Client: A tryptophan sits in the target's site, close in sequence to a pair of histidines. The target is a Rieske domain-containing protein from the TACK group, and the binder is an 89-residue minibinder.

Target sequence: MAWKKIAEKNAIASGKGREFKIDGKRIAVFNQDGFHALDALCVHQDGSIAPGKLDGDIVECPLHFWHYNIKTGELIDYLKDVKLQKYEVQVKDDGIYVDV

Starting binder: GKIPIEEVKRILRIVKKELLEILRIARRRFKLSKRGAEEAKKAAGRLFGKFVYILGLRIEPEDKKELERFDREVMKEIRKEADEIFKGQ

Predicted structure:
């Protein structure tokens, strides 16, 4: 668990997400009502949610169209108590940092 | 116990066929708007994903990459064929 700079402040457009590889982990960071970071891979482990369509706090994975809350990592569809790992994000003067 | 990957693939091909037939029935029985057709296609994808997830819990770890590739390939097929089902409105 360590803070890592992942990008410059403006690297992620409002309403969008981008995937970053940090210490061998694939992490999706979303710029939607603040910055939110989750494991990039869906629970299937074969699709990235990073390029998914955002509607408020909900991202739709483009592979199977399953939905996740970007603030909590919770899977919305079908299964209870299934979450993607959430990571803390800080925006500093010199960029965006994630605690991995 | 664990399910052989070839049996998982066989089951998923059957699931694909049944989901596409359900879409064909929906097209014949209902006048879906363009948005309704898109939602029906996404619903089929979501249900296919449910089977992939559930069966994926039962394969050997060594077979996970093969399942991932197969899943992506079949989802491409589902999207293409579902688009064709609704194209001739």
């Amino acid at each position: 668990m360590a803070w890592k700079k992942i990008a410059e402040k403006n690297a992620i457009a409002s309403g969008k997400g981008r995937e970053f590889k940090i210490d061998g982990k694939r992490i999706a960071v979303f710029n939607q009502d603040g910055f939110h970071a989750l494991d990039a891979l869906c629970v299937h482990q074969d699709g990235s949610i990073a390029p998914g369509k955002l509607d408020g706090d909900i991202v739709e994975c483009p592979l199977h169209f399953w939905h996740y809350n970007i603030k909590t990592g919770e899977l919305i569809d079908y299964l209870k108590d299934v979450k993607l790992q959430k990571y803390e994000v800080q925006v500093k003067d010199d960029g965006i940092y994630v605690d991995v | 116990g664990k399910i052989p990957i070839e049996e998982v693939k066989r089951i998923l091909r059957i699931v694909k066929k049944e989901l596409l037939e359900i879409l064909r029935i929906a097209r014949r029985r209902f006048k879906l708007s363009k948005r309704g057709a898109e939602e029906a296609k996404k619903a089929a994808g979501r249900l296919f994903g449910k089977f992939v997830y559930i069966l994926g819990l039962r394969i050997e770890p060594e077979d996970k990459k093969e399942l991932e590739r197969f899943d992506r390939e079949v989802m491409k097929e589902i999207r293409k064929e579902a688009d064709e089902i609704f194209k001739g409105q």

Consultant: None of these binders has been made or assayed, so every structure and outcome is computed. The binder's second helix faces that tryptophan, the target's Trp66, and its third helix lies against nearby loops.

Client: What does changing the binder's glycine 49 to asparagine do, in the second helix?

Consultant: Predicted affinity falls sharply. Gly49 makes a backbone hydrogen bond to the target's His44, while the variant has no reliable placement. Crowding is a plausible cause.

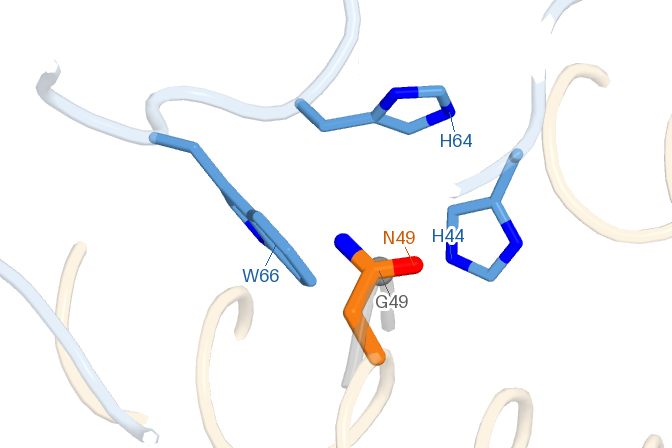
Glycine 49 to asparagine, with the old residue gray, the new one orange, and the target's His44, His64 and Trp66 blue. These views use one predicted model apiece and draw its polar contacts as dashes; some don't hold up in repeat predictions, and the text doesn't count them.

Client: And next door, lysine 50 to leucine?

Consultant: This variant is predicted to bind far better and becomes the incumbent. Lysine rests against the target's Tyr78; leucine touches both Tyr78 and Trp66, and the binder's Leu47 gains a backbone hydrogen bond to Tyr78. A nonpolar side chain probably suits this aromatic patch better than a charged one.

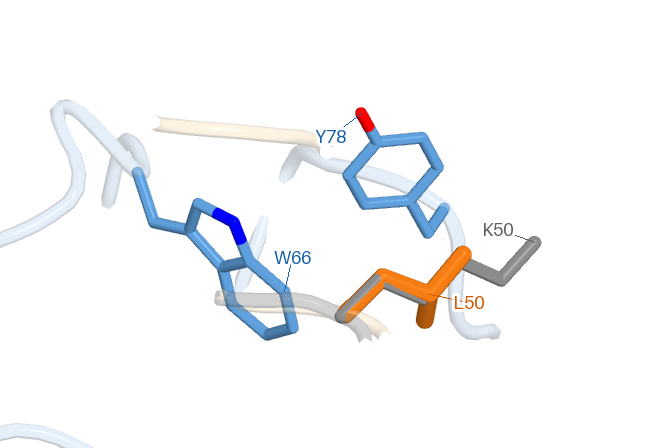
Lysine 50 to leucine, with the target's Trp66 and Tyr78.

Client: What about lysine 42 to arginine, earlier in that helix?

Consultant: Predicted affinity holds about level, so lysine stays. Both side chains form a salt bridge with the target's Glu60 and lie against Phe65, though arginine also approaches the like charge of the target's Lys53.

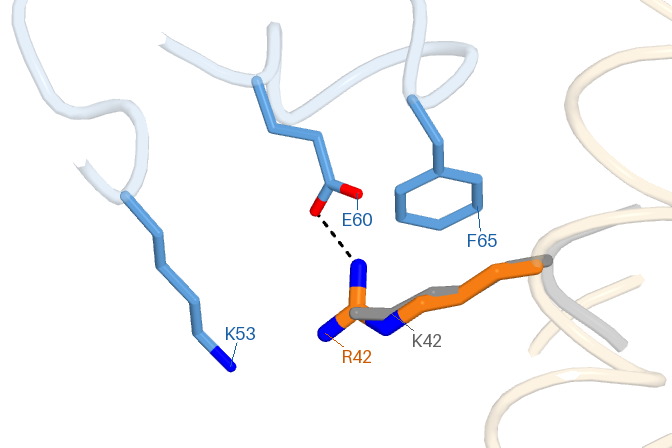
Lysine 42 to arginine, with the target's Lys53, Glu60 and Phe65.

Client: In the third helix, how does lysine 64 to alanine fare?

Consultant: It is predicted to be harmless, but the incumbent stands. A hydrogen bond to the target's Gln45 disappears, as does contact between the binder's Arg72 and the target's Leu63, apparently at little cost.

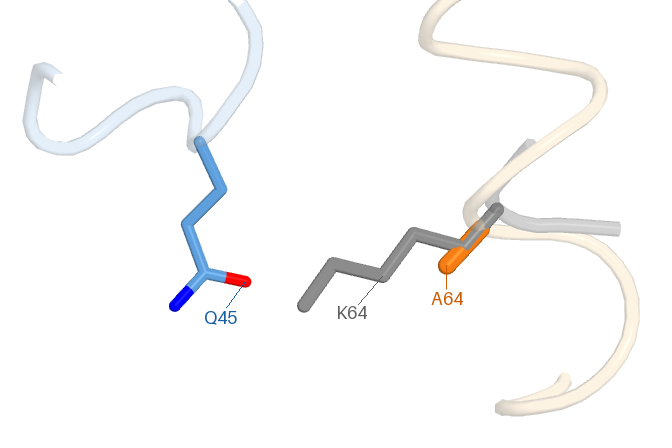
Lysine 64 to alanine, with the target's Gln45.

Client: What happens with lysine 42 to tryptophan?

Consultant: It comes out far behind in the prediction. No dependable bound arrangement emerges, so contacts cannot explain it. Tryptophan cannot replace the salt bridge to the target's Glu60, and its bulk may also fit poorly.

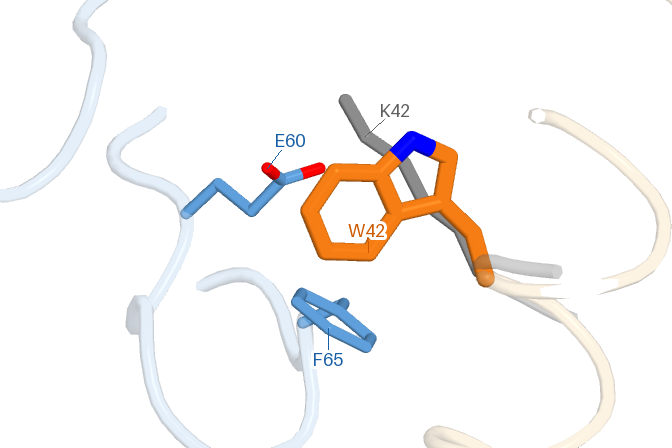
Lysine 42 to tryptophan, with the target's Glu60 and Phe65.

Client: And arginine 46 to histidine, in the second helix?

Consultant: That variant is predicted to bind worse. Histidine keeps the backbone hydrogen bonds to the target's His64 and Trp66 and the packing against Phe65, Trp66 and Tyr78, even adding hydrogen bonds to Asp77 and Tyr78. However, the binder's Leu47 loses its bond to Tyr78, which may be part of the cost.

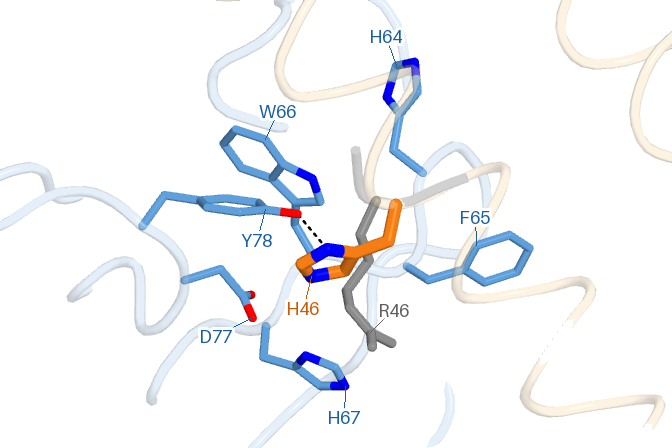
Arginine 46 to histidine, with the target's His64, Phe65, Trp66, Asp77 and Tyr78.

Client: Further along, what does tyrosine 53 to arginine do?

Consultant: Predicted affinity is lower. Tyrosine nestles against the target's Val43, Trp66 and Leu79, whereas arginine offers only a hydrogen bond to Val43's backbone. The binder's Lys64 picks up packing against the target's Gln45, but that seems a poor trade for covering a nonpolar patch.

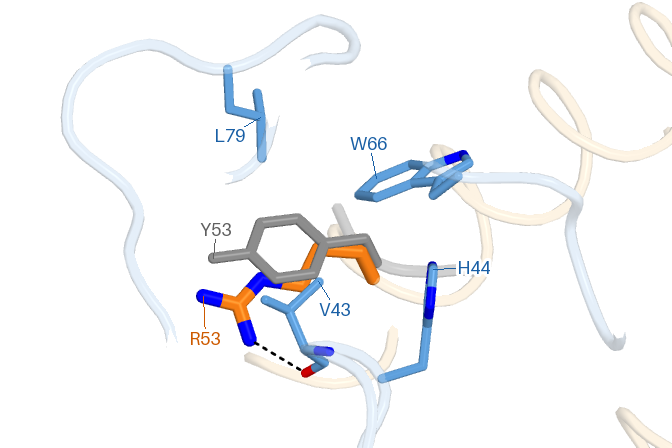
Tyrosine 53 to arginine, with the target's Val43, His44, Trp66 and Leu79.

Client: How about arginine 58 to methionine, in the same helix?

Consultant: The prediction is essentially unchanged, and arginine stays. Neither residue makes lasting contact with the target.

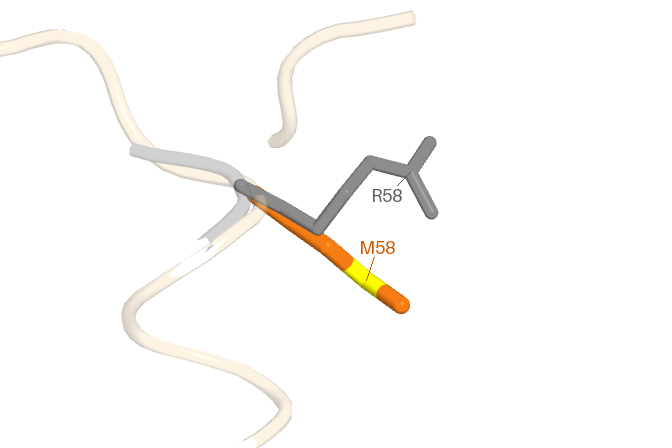
Arginine 58 to methionine, with no target residue near enough to draw.

Client: What of lysine 42 to asparagine?

Consultant: The change is predicted to be harmful. Asparagine still touches the target's Phe65, but it is short and neutral, and the missing salt bridge to Glu60 likely accounts for the drop.

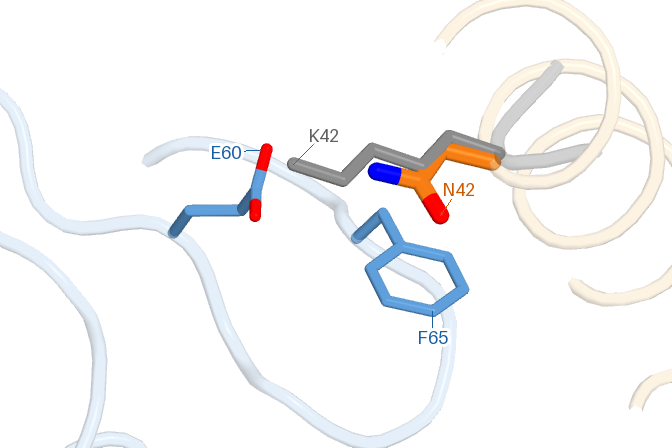
Lysine 42 to asparagine, with the target's Glu60 and Phe65.

Client: And lysine 64 to methionine?

Consultant: It comes out about even in the prediction and is not kept. Like alanine, methionine gives up the hydrogen bond to the target's Gln45, again suggesting that this bond matters little.

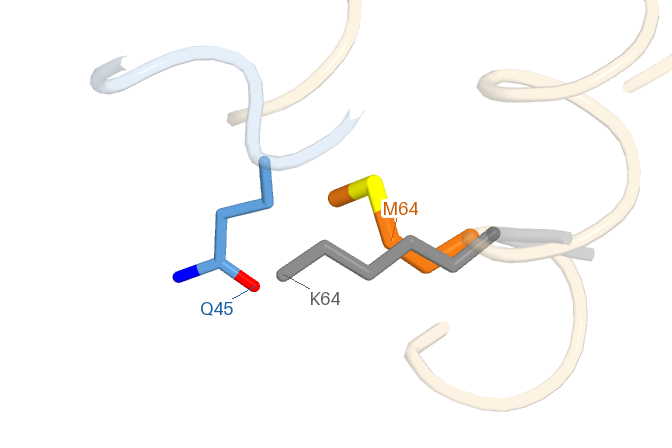
Lysine 64 to methionine, with the target's Gln45.

Client: How does arginine 72 to lysine compare, in the third helix?

Consultant: Predicted affinity is much the same, so the incumbent remains. There, arginine leans on the target's Leu63. Lysine does too, and also touches Asp46 and hydrogen-bonds to its backbone, without evident benefit.

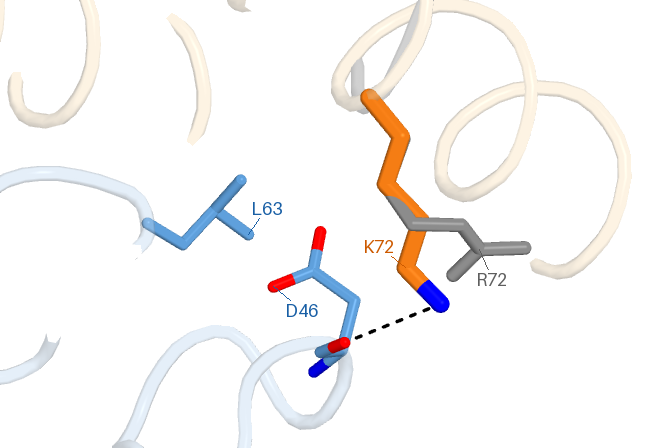
Arginine 72 to lysine, with the target's Asp46 and Leu63.

Client: A turn earlier, what about glutamate 68 to asparagine?

Consultant: Predicted affinity rises, and this variant, which retains Leu50, becomes the incumbent. Glutamate sits against the target's Asp46, acid beside acid. Asparagine keeps that contact and adds a hydrogen bond to the backbone of the target's Gln45.

The binder's Arg72 now forms a salt bridge with Asp46, and its Lys64 bonds to the backbone of the target's His44, although Arg72 and the binder's Met75 both leave the target's Leu63. Less repulsion and better polar pairing probably explain the gain.

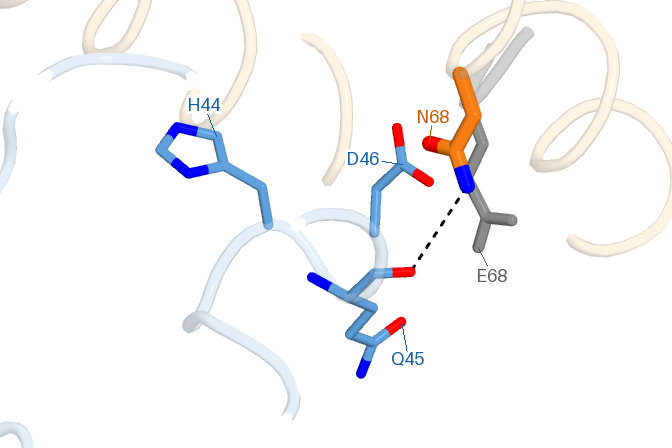
Glutamate 68 to asparagine, with the target's His44, Gln45 and Asp46.

Client: What does glycine 49 to isoleucine do?

Consultant: It is predicted to bind far worse. Glycine's backbone bonds to the target's His44, but with isoleucine the binder cannot be placed with any certainty. A branched side chain presumably lacks room.

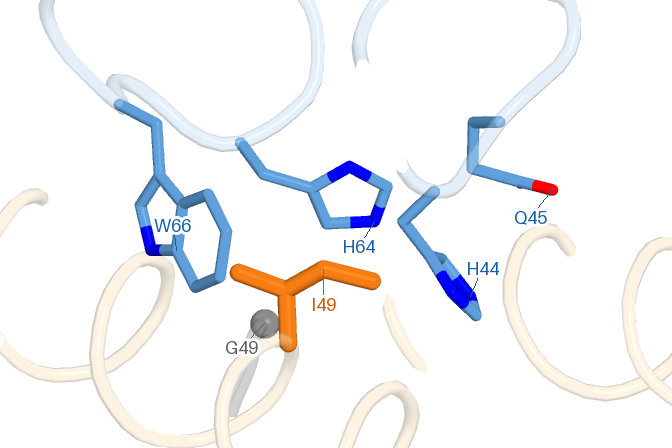
Glycine 49 to isoleucine, with the target's His44, Gln45, His64 and Trp66.

Client: And glycine 49 to serine?

Consultant: Predicted affinity falls, though less steeply. Serine keeps the bond to the target's His44 and touches His64 and Trp66, and neighboring binder residues gain some packing. Yet the binder's Arg46 loses its backbone bond to His64, its Met75 loses contact with that histidine, and its Arg79 loses a bond to the target's Pro62. Even a small side chain seems to shift the fit.

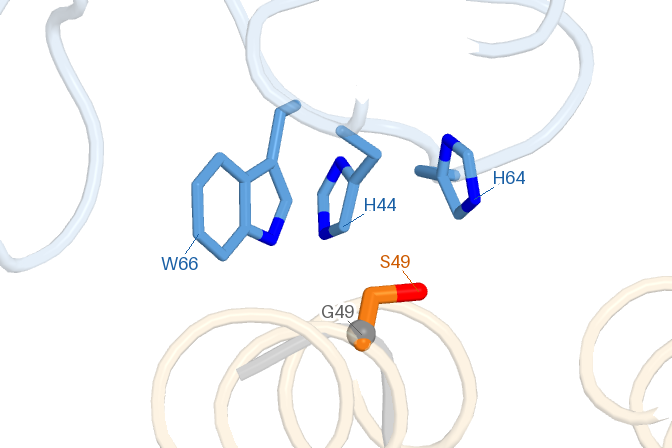
Glycine 49 to serine, with the target's His44, His64 and Trp66.

Client: How does lysine 42 to isoleucine fare?

Consultant: It comes out behind in the prediction. Isoleucine keeps contact with the target's Phe65 but loses both the packing and the salt bridge with Glu60. As with asparagine, Phe65 alone appears insufficient.

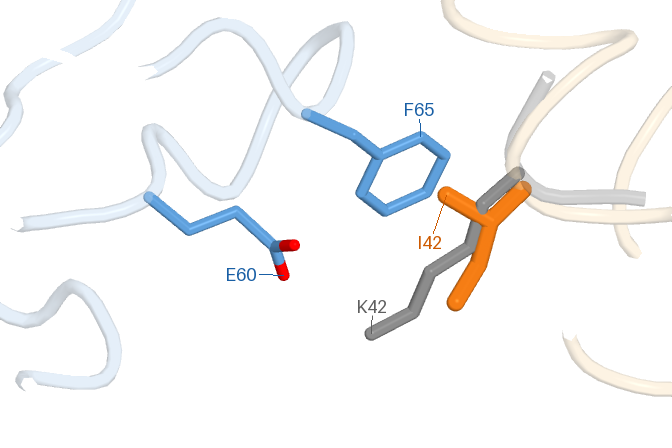
Lysine 42 to isoleucine, with the target's Glu60 and Phe65.

Client: What about aspartate 71 to phenylalanine, in the third helix?

Consultant: Predicted affinity is much lower. Aspartate hydrogen-bonds to the target's His64, despite lying near the like-charged Asp46. Phenylalanine presses against His44, Asp46 and His64 but cannot make that bond. The binder's Lys64 also loses its bond to His44 and its Arg72 the salt bridge to Asp46, while its Arg79 gains packing against the target's Leu63. The polar losses likely outweigh the added packing.

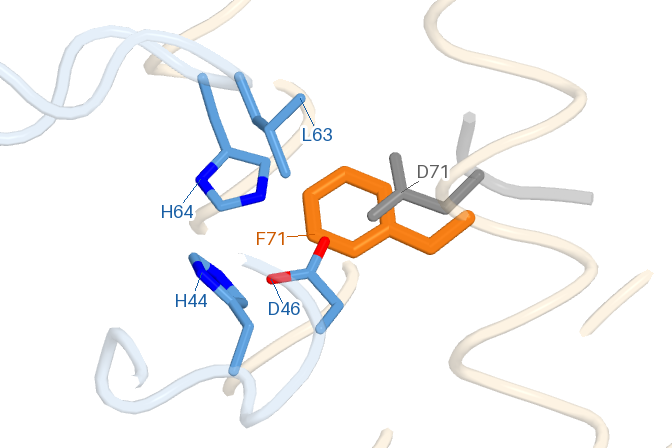
Aspartate 71 to phenylalanine, with the target's His44, Asp46, Leu63 and His64.

Client: Which variant ranks best overall?

Consultant: The one combining lysine 50 to leucine with glutamate 68 to asparagine, which is predicted to bind far better than the start.

Its sequence: GKIPIEEVKRILRIVKKELLEILRIARRRFKLSKRGAEEAKKAAGRLFGLFVYILGLRIEPEDKKELNRFDREVMKEIRKEADEIFKGQ

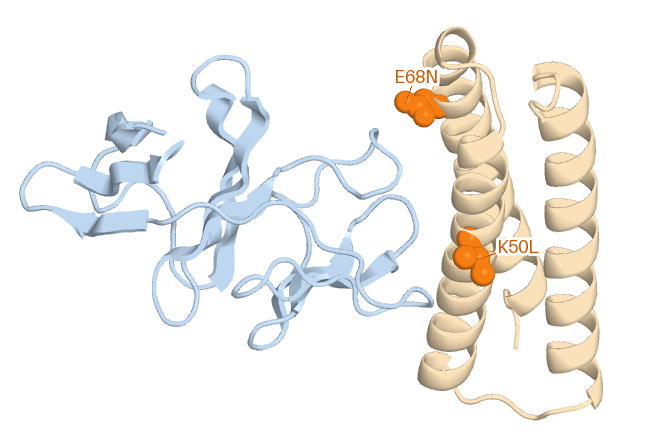
The whole final complex, with the target pale blue, the binder pale orange, and the changed side chains, Leu50 and Asn68, as orange spheres.

Client: So what does this target want from a binder?

Consultant: On the binder's second helix, the predictions favor Leu50 and Tyr53 covering the nonpolar surface around the target's Trp66, arginine over histidine at 46, and glycine at 49, where space appears tight. Position 42 does best with a long, positive side chain, lysine or arginine, to pair with the target's Glu60.

On the third helix, they favor polar partners for the target's loops: neutral Asn68 beside the target's Asp46, Asp71 bonding to the target's His64, and a positive residue at 72. Binder positions 58 and 64 tolerate the changes tried, though those at 64 predate Asn68.

The predictions argue against any side chain tried at 49, neutral residues at 42, positive charges at 50 or 53, an acid at 68, and a bulky aromatic ring at 71.